Side-chain swaps in a minibinder against a Bacteroidota macroglobulin domain-containing protein

The target is a macroglobulin domain-containing protein from Bacteroidota: MLAQNKKNKKESAVKEKSECEKNLEALTASMQKAESEKVDLIKNIDDIKLEKEELEKKLKALETLFVTNVRIENFKADKETKKAKDVTKTSVWFEFMDNPNAKPGAKIVHVQLLDSKGNLVGVPEKKGKPKKNGVEIEASVEQKIEYKKNNPKNLVAIKHDNKLTPGKYKVEIFVDGNFAGRSEFALE

The starting binder is: SSSSSSSSSSSSSSEEESDEEMREHFSYFSKEQLEQLLERVKNGNNEQDKELKFNLKEALLKK

Folding the sequences together gives this model.
């Protein structure tokens, strides 16, 4: 009888203390687990952002359109000329290289025409600027051109309000803001 | 190998950076696709087609 009563009181006290300690320990463990999970989630978000950036770079490289068969014609009133003072229009012909990973549809084409001193010919296009190696460049003209897998010949014309100077000219073509090709020509 | 280290100082290598873009672009193409593209530009005499031809041949060597 006496040993049983002492055992019952000891068990009751140990049980009450044990339940309180277990509840406190469980709450503390739950808080630590939640904090650890938060830290892990933040790290996973950062890792996913980096992977997303890598995949976006690969996708851009995969979808890029280069051009081929670039040809330049310079005109005065629809007659081709090589004399700088006579040129009123420069026609830039090109074809898209087939890229099965590029979507058909409207593409924004920019053409940059530079004179022999590296100065942009004409008034800089205001609507958008293509990038070359992450640096914005100025373009002479912006034009929407339909990209089709049948690969038709495409034309971008640059009208000249001022007389051109003799010398060597550089032409660069950009498609959806990415470099697509280059050409050169000389005027007398 | 006797390295021909790049020139001293200067970050003006825009043509070299264009070649890197073309090489990365063509790296995603199969050997058969690269051969078709090379056939299309093989007779081109303009500067752009010559650059394409060079980079297509480089990409094919790595296949």
């Amino acid at each position: 009888m006496l040993a049983q009563n002492k055992k019952n009181k000891k068990e009751s006290a140990v049980k009450e203390k044990s339940e309180c300690e277990k509840n406190l320990e469980a709450l503390t463990a739950s808080m630590q687990k939640a904090e650890s999970e938060k830290v892990d989630l933040i790290k996973n978000i950062d890792d996913i952002k980096l992977e997303k950036e890598e995949l976006e770079k690969k996708l851009k490289a995969l979808e890029t359109l280069f051009v081929t068969n670039v040809r330049i014609e310079n005109f005065k009133a629809d007659k081709e000329t090589k004399k700088a003072k006579d040129v009123t229009k420069t026609s830039v012909w090109f074809e898209f290289m087939d890229n099965p990973n590029a979507k058909p549809g409207a593409k924004i084409v920019h053409v940059q025409l530079l004179d022999s001193k590296g100065n942009l010919v004409g008034v800089p296009e205001k609507k958008g600027k293509p990038k070359k190696n992450g640096v914005e460049i100025e373009a002479s003209v912006e034009q929407k051109i339909e990209y089709k897998k049948n690969n038709p010949k495409n034309l971008v014309a640059i009208k000249h309000d001022n007389k051109l100077t003799p010398g060597k000219y550089k032409v660069e073509i950009f498609v959806d803001g990415n470099f697509a090709g280059r050409s050169e020509f000389a005027l007398e | 190998s006797s390295s021909s280290s790049s020139s001293s100082s200067s970050s003006s290598s825009s043509e070299e950076e264009s070649d890197e873009e073309m090489r990365e672009h063509f790296s995603y193409f199969s050997k058969e696709q690269l051969e078709q593209l090379l056939e299309r530009v093989k007779n081109g005499n303009n500067e752009q087609d010559k650059e394409l031809k060079f980079n297509l041949k480089e990409a094919l060597l790595k296949k």

All structures and outcomes here are computed predictions, not laboratory measurements.

1. Does swapping E to L at position 47 compromise predicted binding? No, it improves it, and this candidate becomes the incumbent. In the binder's last helix, E47 rests against target R182 but sits close to the like charge of target E184. Leucine keeps the R182 contact and also lies along target S183 and E184. Removing the repulsion while covering more of this strand probably explains the gain.

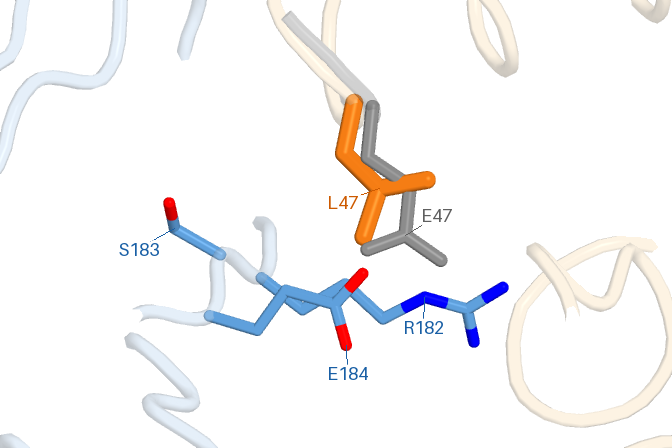
E to L at position 47 beside target R182, S183 and E184, with the old side chain gray, the new one orange and target residues blue. Here and below, any dashes link polar atoms that lie close in one sampled model; the description keeps to bonds found in a majority of the models.

2. If we swap S to E at position 18 and H to I at position 25, would predicted binding suffer? No, it would improve, and both swaps carry forward. Both sit in the binder's second helix. E18 keeps serine's contact with target F179 and adds salt bridges to target K132 and R182, despite the nearby target E172. I25 gives up histidine's hydrogen bond to the backbone of target A61, but nestles against target A61, T64 and F66. Binder E15 and D19 also gain salt bridges, so charge pairing and nonpolar packing may both help.

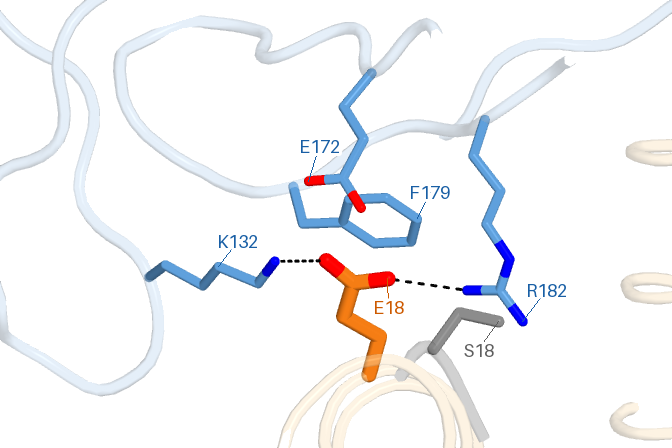
S to E at position 18, with target K132, E172, F179 and R182.

3. Where does F to L at position 29 stand relative to the incumbent? Behind it in predicted binding. From a binder loop, F29 leans on L62 in the target's helix, while leucine touches neighboring A61 instead. The broad aromatic ring may fill this spot better than a smaller, branched side chain.

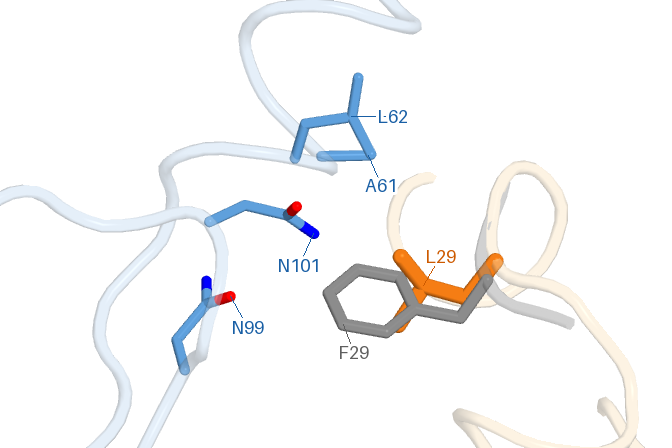
F to L at position 29, with target A61, L62, N99 and N101.

4. Is Y to K at position 28, with G to S at position 44, a predicted gain, a loss or neutral? A large loss. Binder Y28 lies across target K57, K58, A61 and L62. Lysine loses the K57 contact and brings positive charge to an already positive patch. In a binder loop, G44 has no lasting target contact, and serine only grazes target N69. Losing the ring is a plausible cause, but replacing a flexible glycine could also strain the loop.

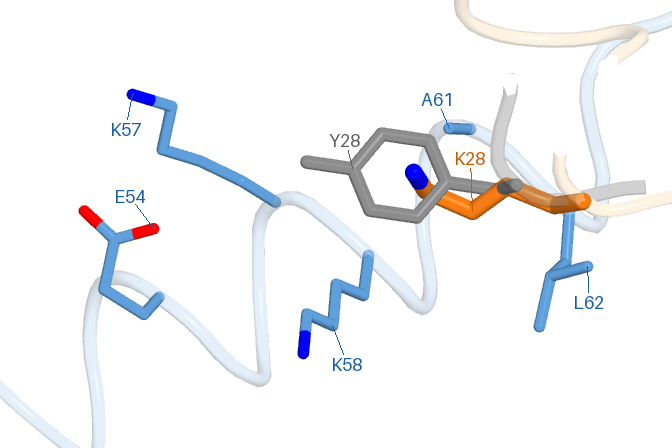
Y to K at position 28, with target E54, K57, K58, A61 and L62.

5. Does S to E at position 14, with R to Q at position 40, sacrifice predicted binding strength? No, strength is about preserved, and the incumbent stays. Binder position 14 trades a hydrogen bond to target K132 for a salt bridge to target K170. In the binder's third helix, R40 bonds to the backbone of target F96, whereas glutamine bonds to that of D98 and rests against M97 and D98. These look like roughly even exchanges.

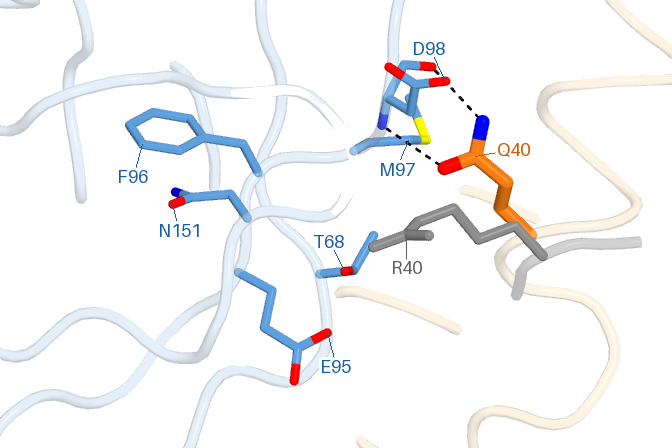
R to Q at position 40, with target E95, F96, M97 and D98.

6. Does L to F at position 52 compromise modelled binding? Yes, severely. Both side chains reach from the binder's last helix to target F66 and M97, so their partners alone don't explain the drop. Elsewhere, binder S14, F26 and N46 lose contacts. The rigid ring may be too bulky here, nudging the rest of the interface out of place.

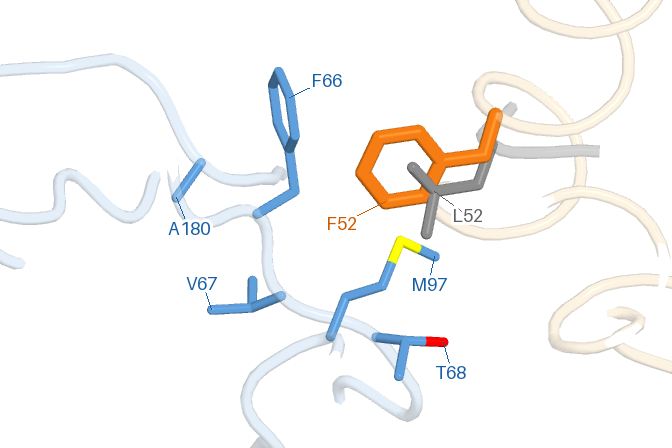
L to F at position 52, with target F66, V67, T68, M97 and A180.

7. If we swap E to L at position 15 and F to M at position 29, would predicted binding suffer? Yes, badly. Binder E15 forms a salt bridge with target K170 and touches target R182, while binder F29 meets target L62. Neither replacement holds on to the target. A charge pair and a nonpolar contact vanish together, so either swap could account for much of the damage.

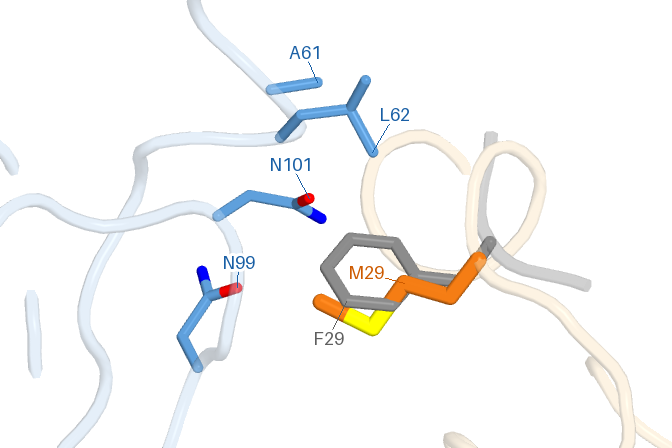
F to M at position 29, with target A61, L62, N99 and N101.

8. Where does S to Q at position 14, with L to Q at position 52, stand against the incumbent? Its predicted binding falls behind. Binder Q14 loses serine's hydrogen bond to target K132 and only brushes the surface. Binder Q52 bonds to the backbone of target V67 but gives up leucine's packing against target F66 and M97. New hydrogen bonds elsewhere don't rescue the candidate, perhaps because they are poor compensation for lost hydrophobic contact.

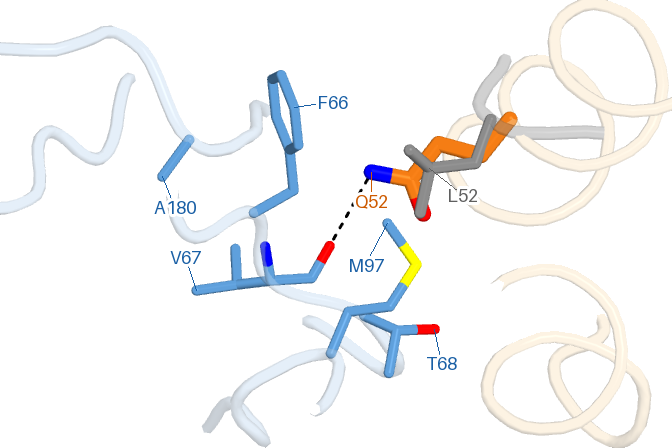
L to Q at position 52, with target F66, V67, T68, M97 and A180.

9. Is D to N at position 49 a gain, a loss or neutral for predicted binding? About neutral, so the aspartate stays. In the binder's last helix, both residues hydrogen bond to the backbone of target N69. Asparagine also bonds to that residue's side chain and touches target T68, without clear benefit. A small polar group seems sufficient here, charged or not.

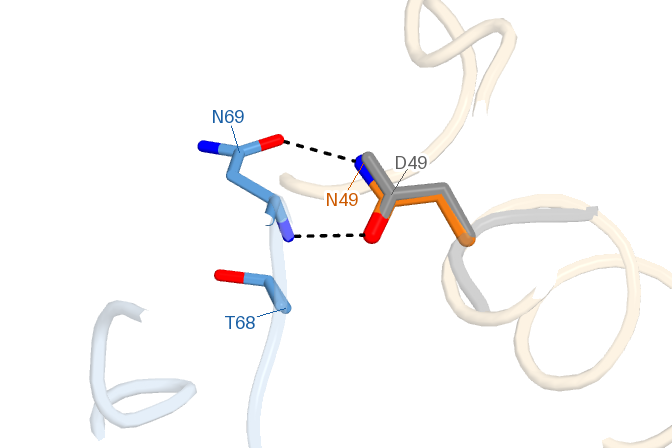
D to N at position 49, with target T68 and N69.

10. Does E to F at position 21, with F to L at position 29, sacrifice predicted strength? Yes, it does. Binder E21 only skims target N133, while phenylalanine reaches target F66 and F179. This time binder L29 keeps the contact with target L62. However, binder E15 loses its salt bridge to target K170 and ends up near the like charge of target E184. Since L29 also loses ground alone, the new ring at 21 is not necessarily to blame.

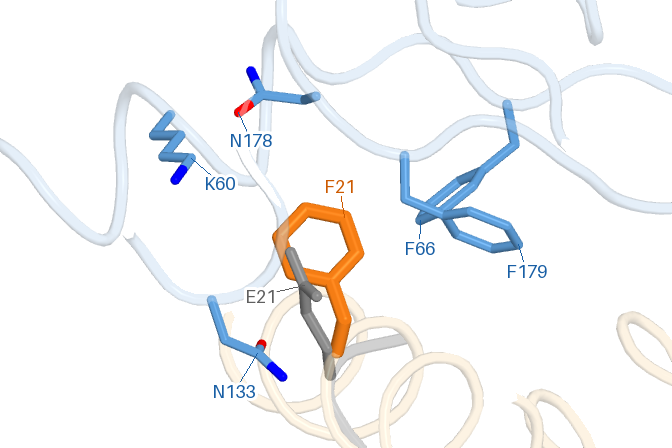
E to F at position 21, with target K60, F66, N133, N178 and F179.

11. Does Q to E at position 48 compromise predicted binding? Yes, by a wide margin. From the binder's last helix, Q48 hydrogen bonds to the backbone of target V67, A180 and R182, linking a loop and a strand. Glutamate shifts to the backbone of target N69 and V70, and the salt bridges of binder E15 and D19 disappear. Glutamine's amide can both donate and accept hydrogen bonds, while charged glutamate only accepts, which likely makes it a poor fit despite the similar shape.

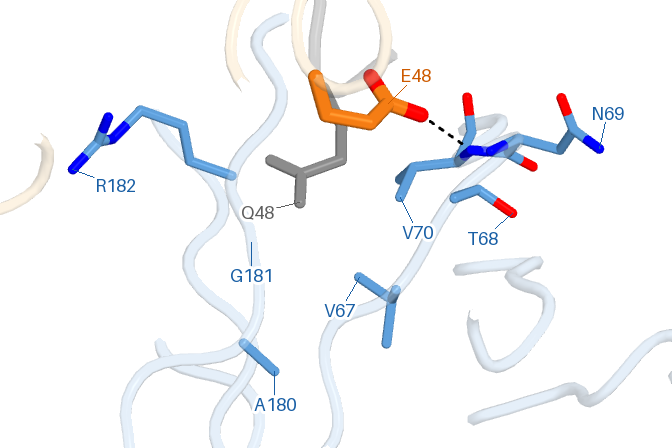
Q to E at position 48, with target V67, N69, V70, A180 and R182.

12. If we swap L to M at position 52, would modelled binding suffer? No, it would hold about steady, and the incumbent keeps its leucine. Methionine meets the same target residues, F66 and M97. Taken with the phenylalanine and glutamine candidates, this suggests that the site suits a nonpolar side chain that is neither rigid nor too broad.

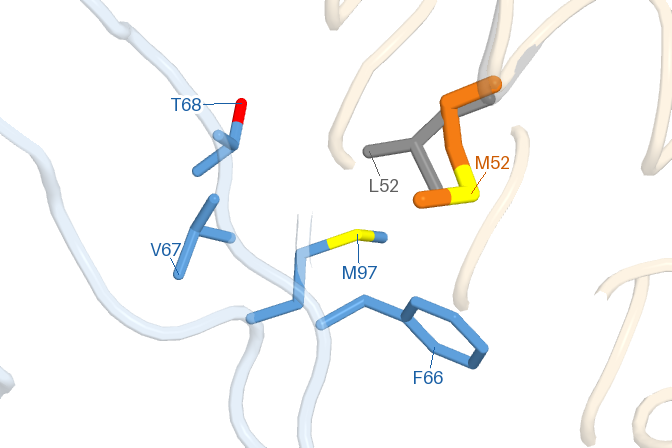
L to M at position 52, with target F66, V67, T68 and M97.

13. Where does E to K at position 15, with E to I at position 18, stand against the incumbent? About level in predicted binding, so neither swap is kept. The binder's glutamates give up their salt bridges to target K170, K132 and R182. Lysine hardly reaches R182, while isoleucine sits against target F179 and R182. That packing, plus relief from repulsion by target E172, may offset the losses. These salt bridges appear replaceable.

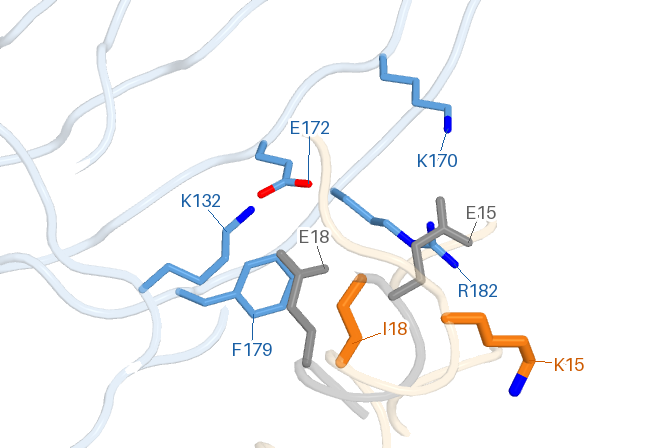
E to I at position 18 and E to K at position 15, with target K132, K170, E172, F179 and R182.

14. Is Q to A at position 33, with N to P at position 46, a predicted gain, a loss or neutral? A heavy loss. Binder Q33 only brushes target N101, binder N46 rests on target N69, and neither replacement keeps a lasting contact. Next door, binder L47 lets go of target S183 and E184, and binder Q48 loses its bond to target V67. Proline may distort the loop leading into their helix, though its effect can't be separated from alanine's.

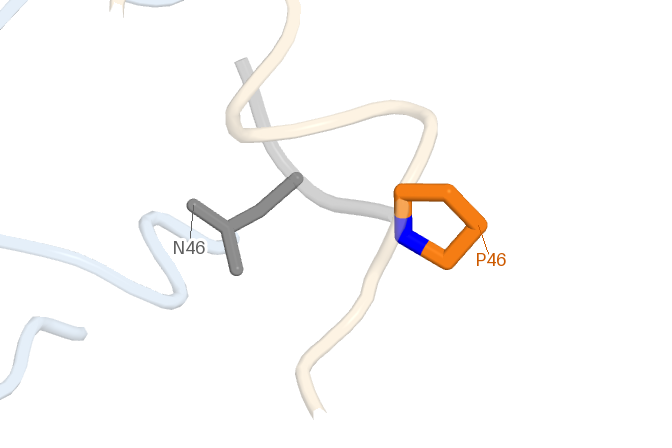
N to P at position 46, with the old binder laid onto the new pose and no target residue close enough to draw.

15. Does E to A at position 17, with L to M at position 37, sacrifice predicted strength? No, strength improves, and this candidate becomes the incumbent. Binder A17 drops glutamate's hydrogen bond to target N133, while M37, in the third helix, touches target M97 just as leucine does. Binder Q33 gains a bond to target N99, binder D49 and L52 engage target T68, and binder F26 and L52 leave M97. The contacts offer no clear explanation, and neither swap can take sole credit.

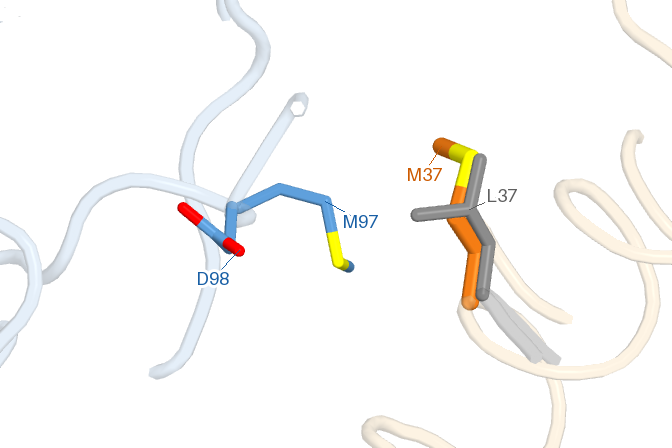
L to M at position 37, with target M97 and D98.

The best design overall carries L47, E18, I25, A17 and M37. Its modelled interface is confident, and it is predicted to bind far better than the start: SSSSSSSSSSSSSSEEAEDEEMREIFSYFSKEQLEQMLERVKNGNNLQDKELKFNLKEALLKK

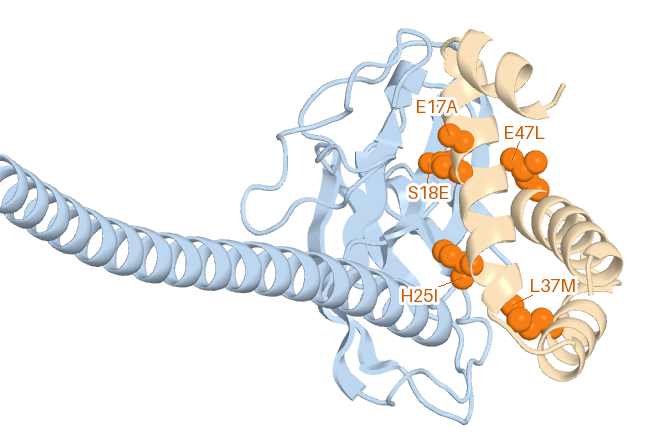
The whole final complex, with the target pale blue, the binder pale orange and side chains that differ from the start as orange spheres.

So what does this target want? The clearest evidence comes from single swaps. The predictions favor glutamine at binder position 48 to bond with the target backbone, leucine over glutamate at 47 beside target E184, phenylalanine at 29 against target L62, and leucine or methionine at 52 near target F66, T68 and M97. Position 49 accepts aspartate or asparagine.

Paired swaps give more tentative support to binder Y28 and I25 along the target helix and M37 against target M97. Acidic binder residues at 15, 18 and 19 complement target K170, K132 and R182, though packing at 18 may substitute. The predictions argue against an acid at binder position 48 and a ring at 52, and less directly against lysine at 28, glutamine at 52, and disturbing the loop at G44 and N46.